The starting design was an antibody Fv directed at the Smr domain-containing protein of Metamycoplasma salivarium.

Target sequence: MRWFNNKLDLHGANINKATSMVLNKFYDFDSYDYEDELVIVCGRGTGALILLVEQLLNENSYKYDYELNNYTFYIWKK

Starting design: VH: EVKLVESEGGLVQPGSSMKFSCTASGFTFDDYWMAWVRQVPGKGLEWVANISRKGKKTDYLDSLKSRFIISRDNAKNILYLQMSSLKSEDTATYYCARISRSGGFLYWGQGTTLTVSS VL: DIVMTQSQKFMSTSVGDRVSVTCKASQNIDNYLAWYQQKPGQSPKALIYSASSRASGVPDRFTGSGSGTDFTLTINNVQSEDLAYFCQQSYDVPFTFGGGTKLEIK

Modelled complex:
């Protein structure tokens, strides 16, 4: 979606790779404009990616909504 | 309960200015982009403008951007639409709306009517 | 600009019927599509967002389907009310609406 350009797609990633991808993205996201938003797509899977992403979001104090039908986190800063 | 309440509308002459407000309650106002959408009686819906969570970013329908200003006061939970150089084609019901994370309008105010007539 | 076309402006139906309202986008919009219901004299009410997700409090007789360019709102067990239905894309600004489809209940 052009309106929300900051997207990370975790389709097919294992837990280790997904962790690296998310943390690297958070590092970049912290330098972005405070009004910027981030979208993380987990894909349909075992649910492990959803739990991982939620844990990492909480540990880094980001605000988020999760949309179950799309397996998608919508993320913004305080 | 999410609630959006627009200020009272009016009848104005062409070339006039008008400002609508929308008072928000029942949610954390500065967590959401907000929008104005308008509807000509008996016709379709037309998106007017968006404003970002803290007000830094705005989007406008190109034909309106020179005359309309969207703004917000997050301390008071109020969304605004300043309209200048009004034309008869601006006659419509104006709706305040909260934009969902995917860009749909899941919550709407009751609407407020602007009539621009000579 | 992304043009949203609802080719059926009016549809006649009867209480209890199943009807399908269609909406076509002039380009791929993925699933960034919402459906609204509007009664005369009232503000629009969201039914569906993200093409197929029901908004809070919307009964399951309303079903959204499609992706890309072709979208459908299916209404099962039509009720005895004249209502208008609009689609809207949120893929890119300007956000745009379809022209609407009005059900006429006989």
């Amino acid at each position: 979606m052009r309106w929300f350009n900051n997207k990370l797609d975790l389709h097919g990633a294992n837990i280790n790779k997904a962790t690296s991808m998310v943390l690297n993205k958070f590092y970049d996201f912290d330098s972005y404009d405070y009004e910027d938003e981030l979208v993380i797509v987990c894909g349909r899977g075992t649910g492990a990616l959803i739990l991982l992403v939620e844990q990492l979001l909480n540990e880094n104090s980001y605000k988020y909504d999760y949309e179950l039908n799309n397996y998608t986190f919508y993320i913004w800063k305080k | 309960e999410v609630k959006l309440v627009e200020s009272e509308g009016g009848l104005v002459q062409p070339g006039s200015s008008m400002k609508f407000s929308c008072t928000a309650s029942g949610f954390t106002f500065d967590d959401y982009w907000m929008a104005w959408v308008r509807q000509v009686p008996g016709k379709g819906l037309e998106w007017v403008a968006n404003i970002s969570r803290k007000g830094k970013k705005t989007d406008y329908l190109d034909s309106l951007k020179s005359r309309f200003i969207i703004s917000r006061d997050n301390a008071k939970n109020i969304l605004y639409l300043q309209m200048s150089s009004l034309k008869s084609e601006d006659t419509a019901t104006y709706y305040c709306a909260r934009i969902s994370r995917s860009g749909g309008f899941l919550y709407w105010g009751q609407g407020t009517t602007l009539t621009v007539s000579s | 600009d992304i043009v949203m076309t609802q080719s059926q402006k009016f549809m006649s139906t009867s209480v209890g019927d199943r009807v399908s309202v269609t909406c076509k986008a002039s380009q791929n919009i993925d699933n960034y599509l919402a459906w609204y219901q509007q009664k005369p004299g009232q503000s629009p009410k969201a039914l569906i967002y993200s093409a197929s997700s029901r908004a809070s409090g919307v009964p399951d007789r309303f079903t959204g389907s499609g992706s890309g360019t072709d979208f459908t709102l299916t209404i099962n067990n039509v009720q005895s009310e004249d209502l208008a239905y609009f689609c809207q894309q949120s893929y890119d600004v300007p956000f745009t609406f379809g022209g609407g489809t009005k059900l006429e209940i006989k």

All structures and binding outcomes described here came from computational prediction, and none was measured. Binder residues carry H: or L: for the heavy or light chain, and target residues have no prefix. Numbering is sequential along each chain.

The heavy chain's CDR-H2 sat against an acidic target loop, D33 to E37. Its backbone and H:S52 hydrogen-bonded to E35, while H:R53, H:K56 and H:K57 formed salt bridges with E37, D33 and D36, respectively. On the target's strands, H:D31 paired with K63 and H:R101 with D65, and both rested against W76. H:W33, H:I99 and L:F95 gathered around W3, and the light chain also reached M1, E67 and N69. Each trial was compared with the baseline, the best design up to that point.

## Trial 1: H:R101E

H:R101E reversed the charge of the CDR-H3 arginine that paired with D65 and lay against Y74 and W76. As a result, predicted affinity decreased sharply, and the starting design remained the baseline. The binder shifted, with the glutamate now meeting L8 and D9, and H:D31 lost K63 and W76. Repulsion from D65 probably helped dislodge it.

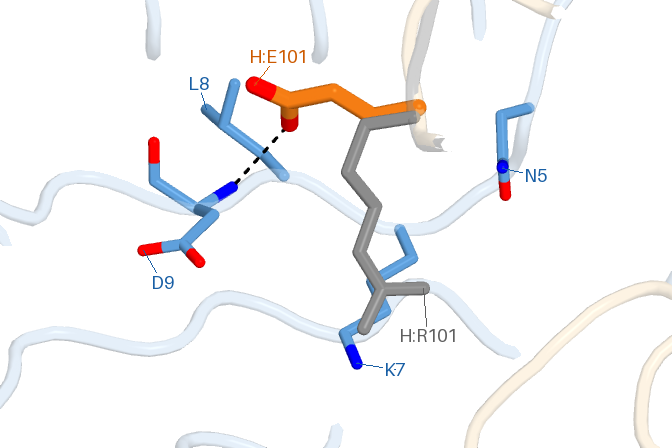
H:R101E near target K7, L8 and D9, with the old binder laid onto the new pose (old side chain gray, new orange, target residues blue). In every panel, a dashed line is a polar contact in that particular model; the description keeps to bonds found in a majority of the models.

## Trial 2: L:S90R

L:S90R enlarged a CDR-L3 serine that had no consistent contact with the target. According to the prediction, the variant bound worse than the baseline, and it was dropped. The arginine only grazed W3 and F4. L:Y49 gained a hydrogen bond to E67, but H:W33, L:S50 and L:S53 lost theirs, suggesting that the added bulk disturbed the fit for little return.

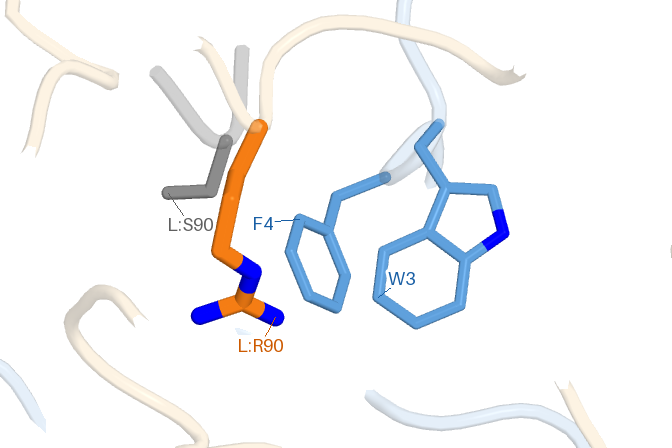
L:S90R beside target W3 and F4.

## Trial 3: H:K56S

H:K56S shortened the CDR-H2 lysine that formed a salt bridge with D33 and bonded to E35 through its backbone. Set against the baseline, the variant's predicted binding was superior, and the substitution was carried forward.

The serine gave up D33 but kept the backbone bond, touched Y34 and added a side-chain hydrogen bond to E35. A short hydroxyl group helping to enclose that carboxylate was probably worth more than a salt bridge at the end of a flexible lysine.

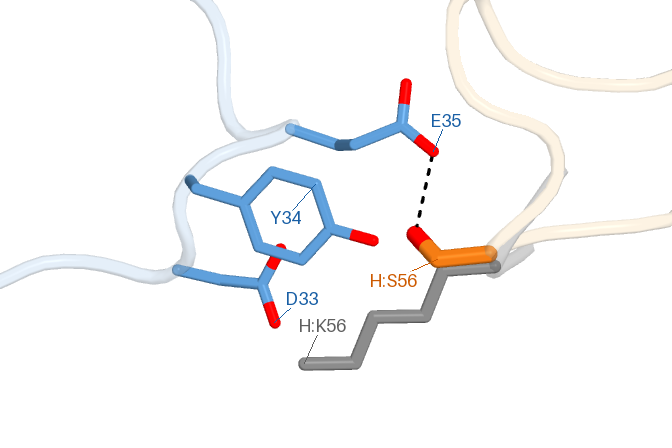
H:K56S with target D33, Y34 and E35.

## Trial 4: H:K57Y

H:K57Y put an aromatic ring in place of the neighboring lysine, which leaned on E35 and paired with D36. The variant's modelled binding fell far short of the baseline's, so the lysine stayed. No reliable placement on the target emerged. Losing the charge opposite D36 was a plausible cause, although the ring's bulk could also have mattered.

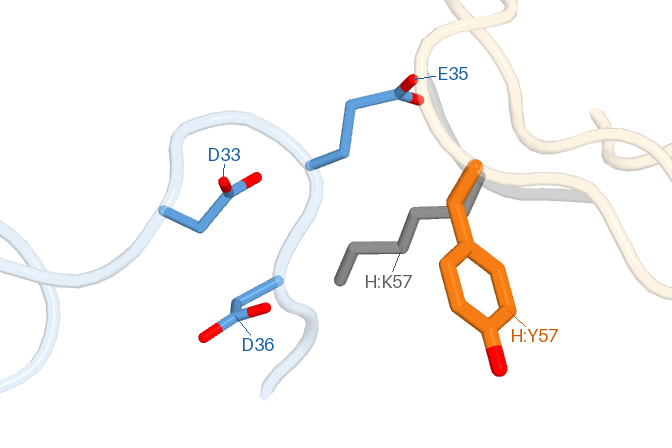
H:K57Y laid onto the earlier design's pose, near target D33, E35 and D36.

## Trial 5: H:K54D, H:S102R and L:Y32R

H:K54D reversed a charge lying against Y34 and E35, H:S102R enlarged a serine that skimmed E67 and Y74, and L:Y32R replaced a CDR-L1 tyrosine with no lasting contact. In their presence, predicted binding appeared greatly diminished, and none was kept. The complex was too uncertain to read. An aspartate facing the acidic loop was a reasonable suspect, but the effects could not be separated.

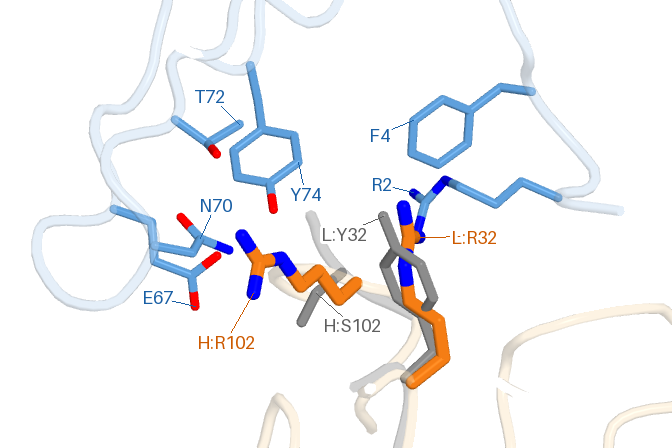
L:Y32R and H:S102R laid onto the earlier design's pose, near target R2, F4, E67 and Y74.

## Trial 6: H:K57N

H:K57N exchanged the lysine paired with D36 for a small, neutral amide. The variant's computed affinity seemed far lower than that of the baseline, which stood. Its position on the target could not be established. Since a large ring and a compact polar group had both failed here, the likelier explanation was what both lacked: a positive charge able to reach D36.

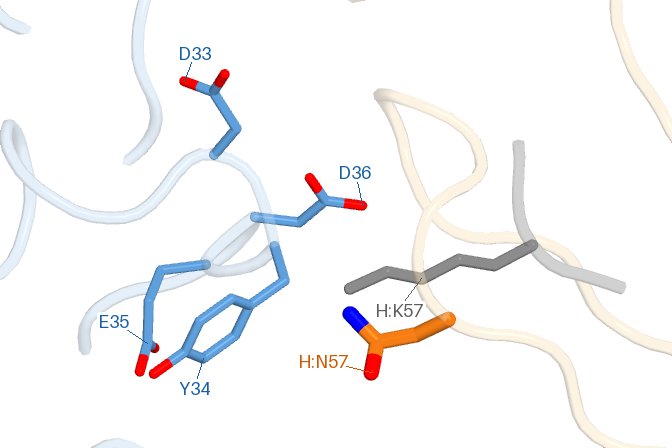
H:K57N with target D33, Y34, E35 and D36.

## Trial 7: H:S56L, H:R101N and L:D92E

H:S56L removed the hydroxyl bonded to E35, H:R101N removed the arginine spanning D65, Y74 and W76, and L:D92E lengthened a CDR-L3 acid touching M1. As a result, predicted affinity dropped steeply, and the set was discarded. No dependable bound arrangement was found. Either heavy-chain substitution could have been costly, since each took away a partner for a target carboxylate.

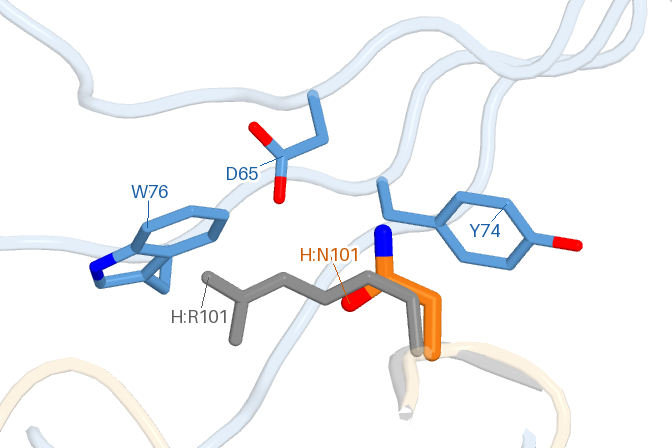
H:R101N laid onto the earlier design's pose, near target D65, Y74 and W76.

## Trial 8: H:G55S, L:Y32D and L:Y91F

H:G55S added a side chain to a glycine whose backbone bonded to E35. L:Y32D made an unengaged CDR-L1 position acidic, and L:Y91F removed the hydroxyl from a CDR-L3 ring resting on M1. According to the prediction, this variant bound better than the baseline, and all three substitutions were carried forward.

H:S55 kept the bond to E35, and L:D32 lightly touched M1 and R2. L:F91 lay against R2, and their backbones hydrogen-bonded. Elsewhere, H:R53 traded a bond to the backbone of E35 for those of Y34 and K77, and H:R101 gained a salt bridge with E37 as H:W33 lost its bond there. An acid near the positive R2 may have helped, but no single substitution could be credited.

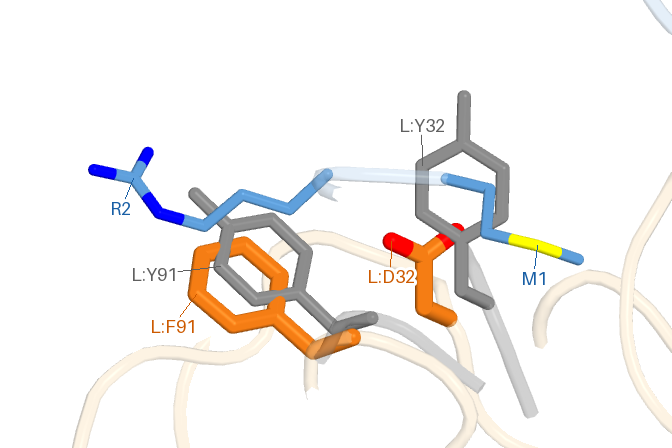
L:Y91F and L:Y32D beside target M1 and R2.

## Trial 9: L:F91Y

L:F91Y restored the hydroxyl on the ring that now lay against R2. Set against the baseline, the variant's predicted binding was about the same, and phenylalanine stayed. The tyrosine still touched R2, without the backbone hydrogen bond, and H:W33 picked up F4. This reversion suggested that the preceding gain owed more to H:G55S, L:Y32D or both.

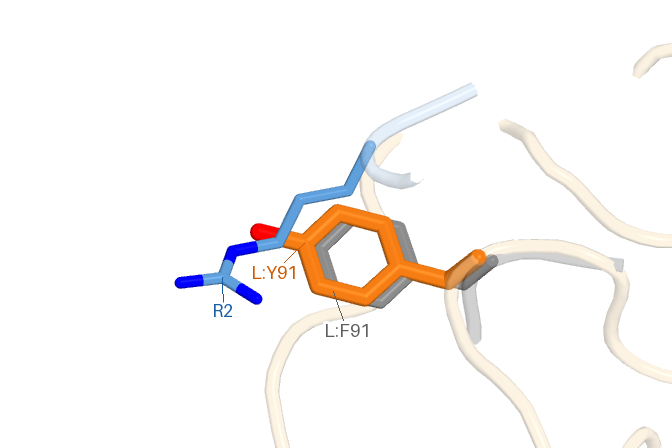
L:F91Y beside target R2.

## Trial 10: H:R101M, H:S102Q and L:D32R

H:R101M neutralized the arginine that paired with E37 and covered Y74 and W76. H:S102Q lengthened a serine against Y74, and L:D32R reversed the charge near M1 and R2. In the model, the variant's binding underperformed the baseline by a wide margin, and it was set aside. With no trustworthy structure to inspect, the lost salt bridge and repulsion from R2 both remained possible causes.

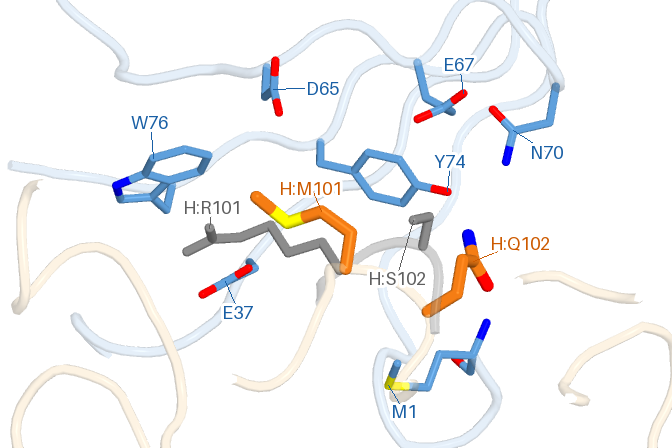
H:R101M and H:S102Q laid onto the earlier design's pose, near target E37, D65, Y74 and W76.

## Trial 11: H:K54R

H:K54R preserved the charge of a CDR-H2 lysine that lay along Y34 and E35. In its presence, predicted binding appeared much diminished, and the lysine was retained.

The arginine hydrogen-bonded to Y34 and kept the backbone bond to E35, but no longer nestled against that glutamate. H:R53 lost K77 and H:S56 lost Y34, although H:R101 regained its salt bridge with D65. The broader guanidinium group may have fitted the loop poorly, but these mixed changes did not explain so large a drop.

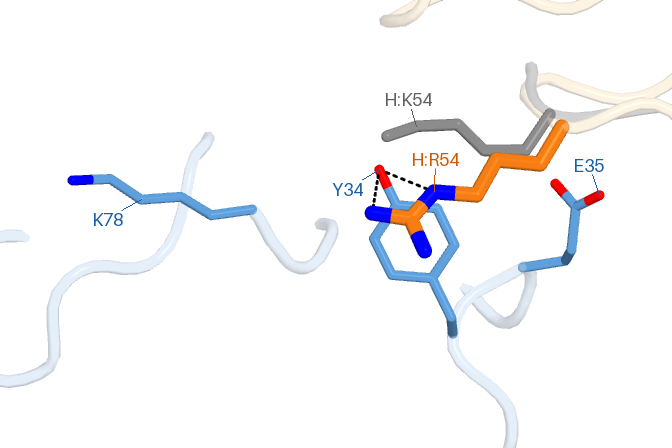
H:K54R with target Y34, E35 and K78.

## Trial 12: H:S52G, H:S102N and L:F91Y

H:S52G deleted a side chain hydrogen-bonded to E35, H:S102N replaced the serine against Y74, and L:F91Y again altered the ring beside R2. The variant's expected affinity seemed lower than the baseline's, and it was not adopted.

The glycine and asparagine only brushed E35 and Y74, respectively, while the tyrosine met M1 and R2. Because L:F91Y alone had been neutral, the heavy-chain substitutions were the likelier cause. New contact between H:W33 and E35 apparently did not compensate.

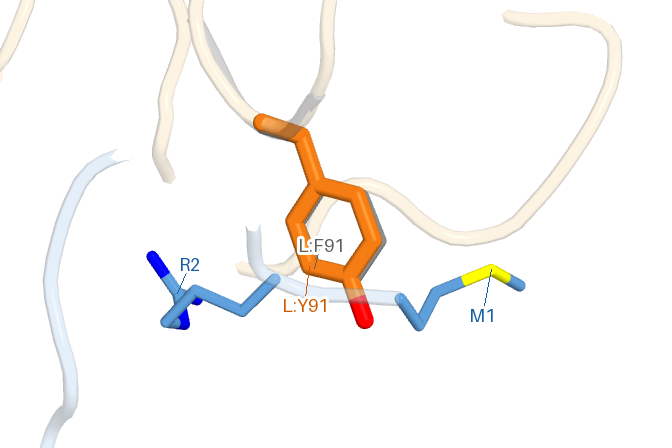
L:F91Y near target M1 and R2, with the old binder laid onto the new pose.

## Trial 13: H:S52K, H:S55K and L:Y49L

H:S52K and H:S55K placed lysines at positions bonded to E35, while L:Y49L removed a framework tyrosine hydrogen-bonded to E67 and N69. As a result, computed affinity decreased greatly, and the baseline was unchanged. The binder could not be placed with any certainty. Although positive charge might seem suited to an acidic loop, long side chains may have crowded E35, and the missing tyrosine could also have contributed.

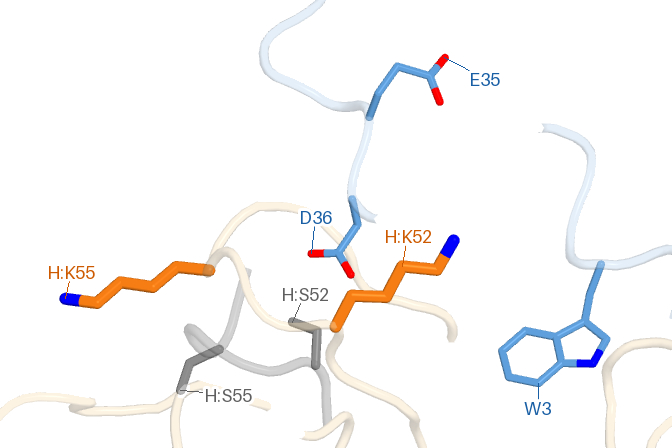
H:S52K and H:S55K with target W3, E35 and D36.

## Trial 14: L:S90R

L:S90R recurred on a baseline in which the serine faintly touched M1 and W3. According to the prediction, the variant bound about as well as the baseline, which kept its serine. The arginine settled against M1 and H:S102 reached E67, while H:R53 lost its packing against E35. The same substitution had been harmful in trial 2, so its effect seemed to depend on the surrounding sequence.

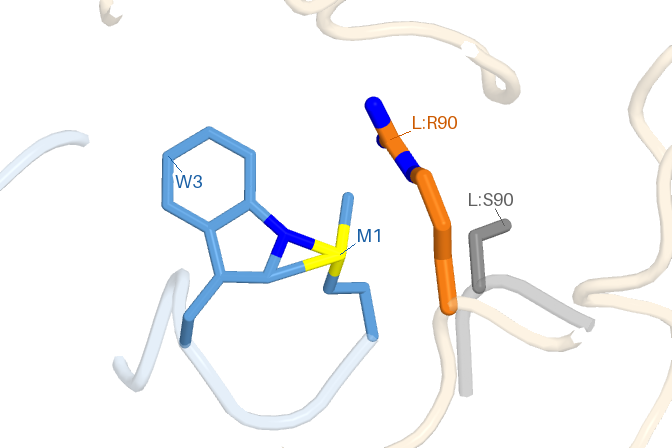
L:S90R beside target M1 and W3.

## Trial 15: L:F91E

L:F91E put an acid in place of the phenylalanine that lay against R2 and bonded to its backbone. Compared with the baseline, the variant's modelled binding was essentially indistinguishable, and it was not carried forward. The glutamate made only glancing contact with M1, and L:F95 lost W3. Tolerance of such different chemistry suggested that this side chain contributed little.

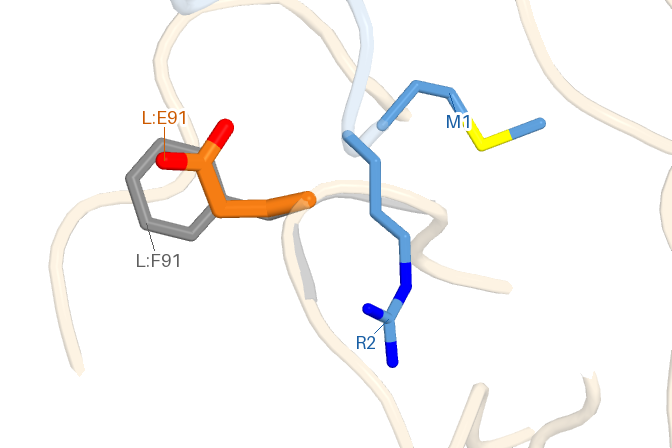
L:F91E beside target M1 and R2.

## Trial 16: H:K54Y, H:K57H and H:G103M

H:K54Y replaced the lysine along Y34 and E35, H:K57H replaced the one paired with D36, and H:G103M enlarged a CDR-H3 glycine just within reach of M1. The variant's predicted binding heavily underperformed the baseline, and all three were dropped. Its bound geometry remained unresolved. Histidine is mostly uncharged at neutral pH, so the result fitted the earlier losses at H:K57, without isolating that position.

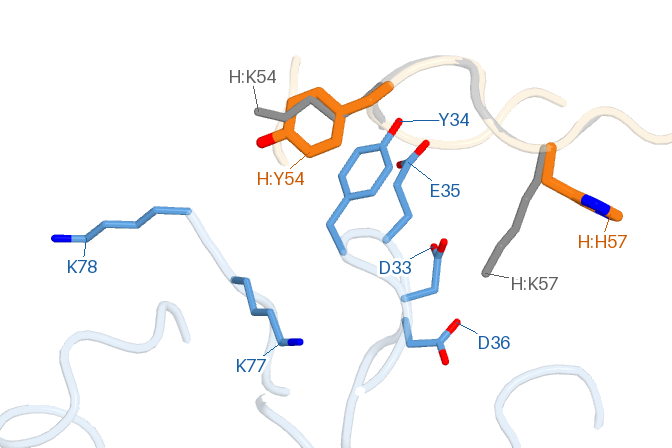
H:K54Y and H:K57H laid onto the earlier design's pose, near target Y34, E35 and D36.

## Trial 17: H:S55P

H:S55P introduced proline where the CDR-H2 backbone hydrogen-bonded to E35. In its presence, modelled binding appeared severely diminished, and the serine stayed. The proline scarcely met E35, and H:S56 lost Y34. Proline lacks the backbone amide hydrogen that both glycine and serine could donate, and it restricts the shape of a turn, so either property could have accounted for the loss.

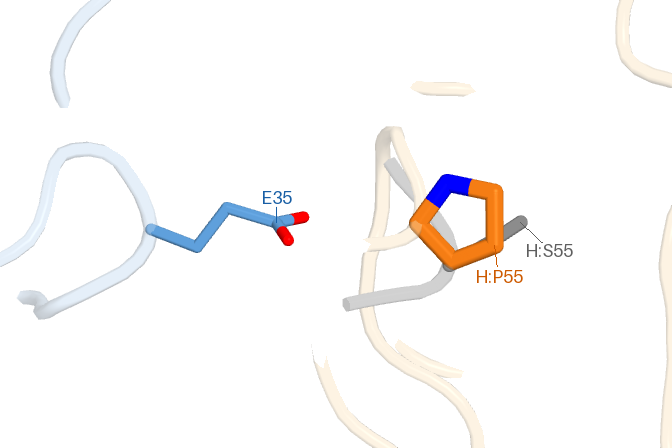
H:S55P beside target E35.

## What the predictions favored

The best design was that of trial 8, which carried H:G55S, H:K56S, L:Y32D and L:Y91F. It was predicted to bind better than the starting design, with a confidently modelled interface.

Final design: VH: EVKLVESEGGLVQPGSSMKFSCTASGFTFDDYWMAWVRQVPGKGLEWVANISRKSSKTDYLDSLKSRFIISRDNAKNILYLQMSSLKSEDTATYYCARISRSGGFLYWGQGTTLTVSS VL: DIVMTQSQKFMSTSVGDRVSVTCKASQNIDNDLAWYQQKPGQSPKALIYSASSRASGVPDRFTGSGSGTDFTLTINNVQSEDLAYFCQQSFDVPFTFGGGTKLEIK

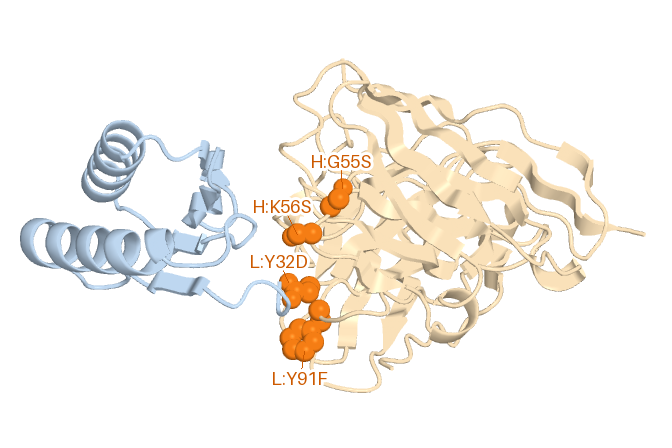
The whole final complex, with the target pale blue, the binder pale orange and the side chains that differ from the start as orange spheres.

Above all, the predictions favored a CDR-H2 that cradled E35 with hydrogen bonds, using serines at H:52 and H:56 and a small residue with a free backbone amide at H:55. Around these, they favored H:K54 along Y34 and E35, H:K57 opposite D36, and H:R101 reaching E37 while lying against Y74 and W76. H:D31, H:R53 and the hydrophobic group of H:W33, H:I99 and L:F95 around W3 also carried the modelled interface, though none was varied. The light chain near M1 and R2 looked more forgiving, accepting phenylalanine, tyrosine or glutamate at L:91, while the benefit of an acid at L:32 remained unproven.

The predictions disfavored proline at H:55, neutral replacements for H:K57, an acid at H:101 and even arginine at H:54. Combinations that put long side chains in place of the CDR-H2 serines also fared badly. Against this acidic loop, they favored precisely placed positive charges around a close-fitting core of small hydrogen-bond donors.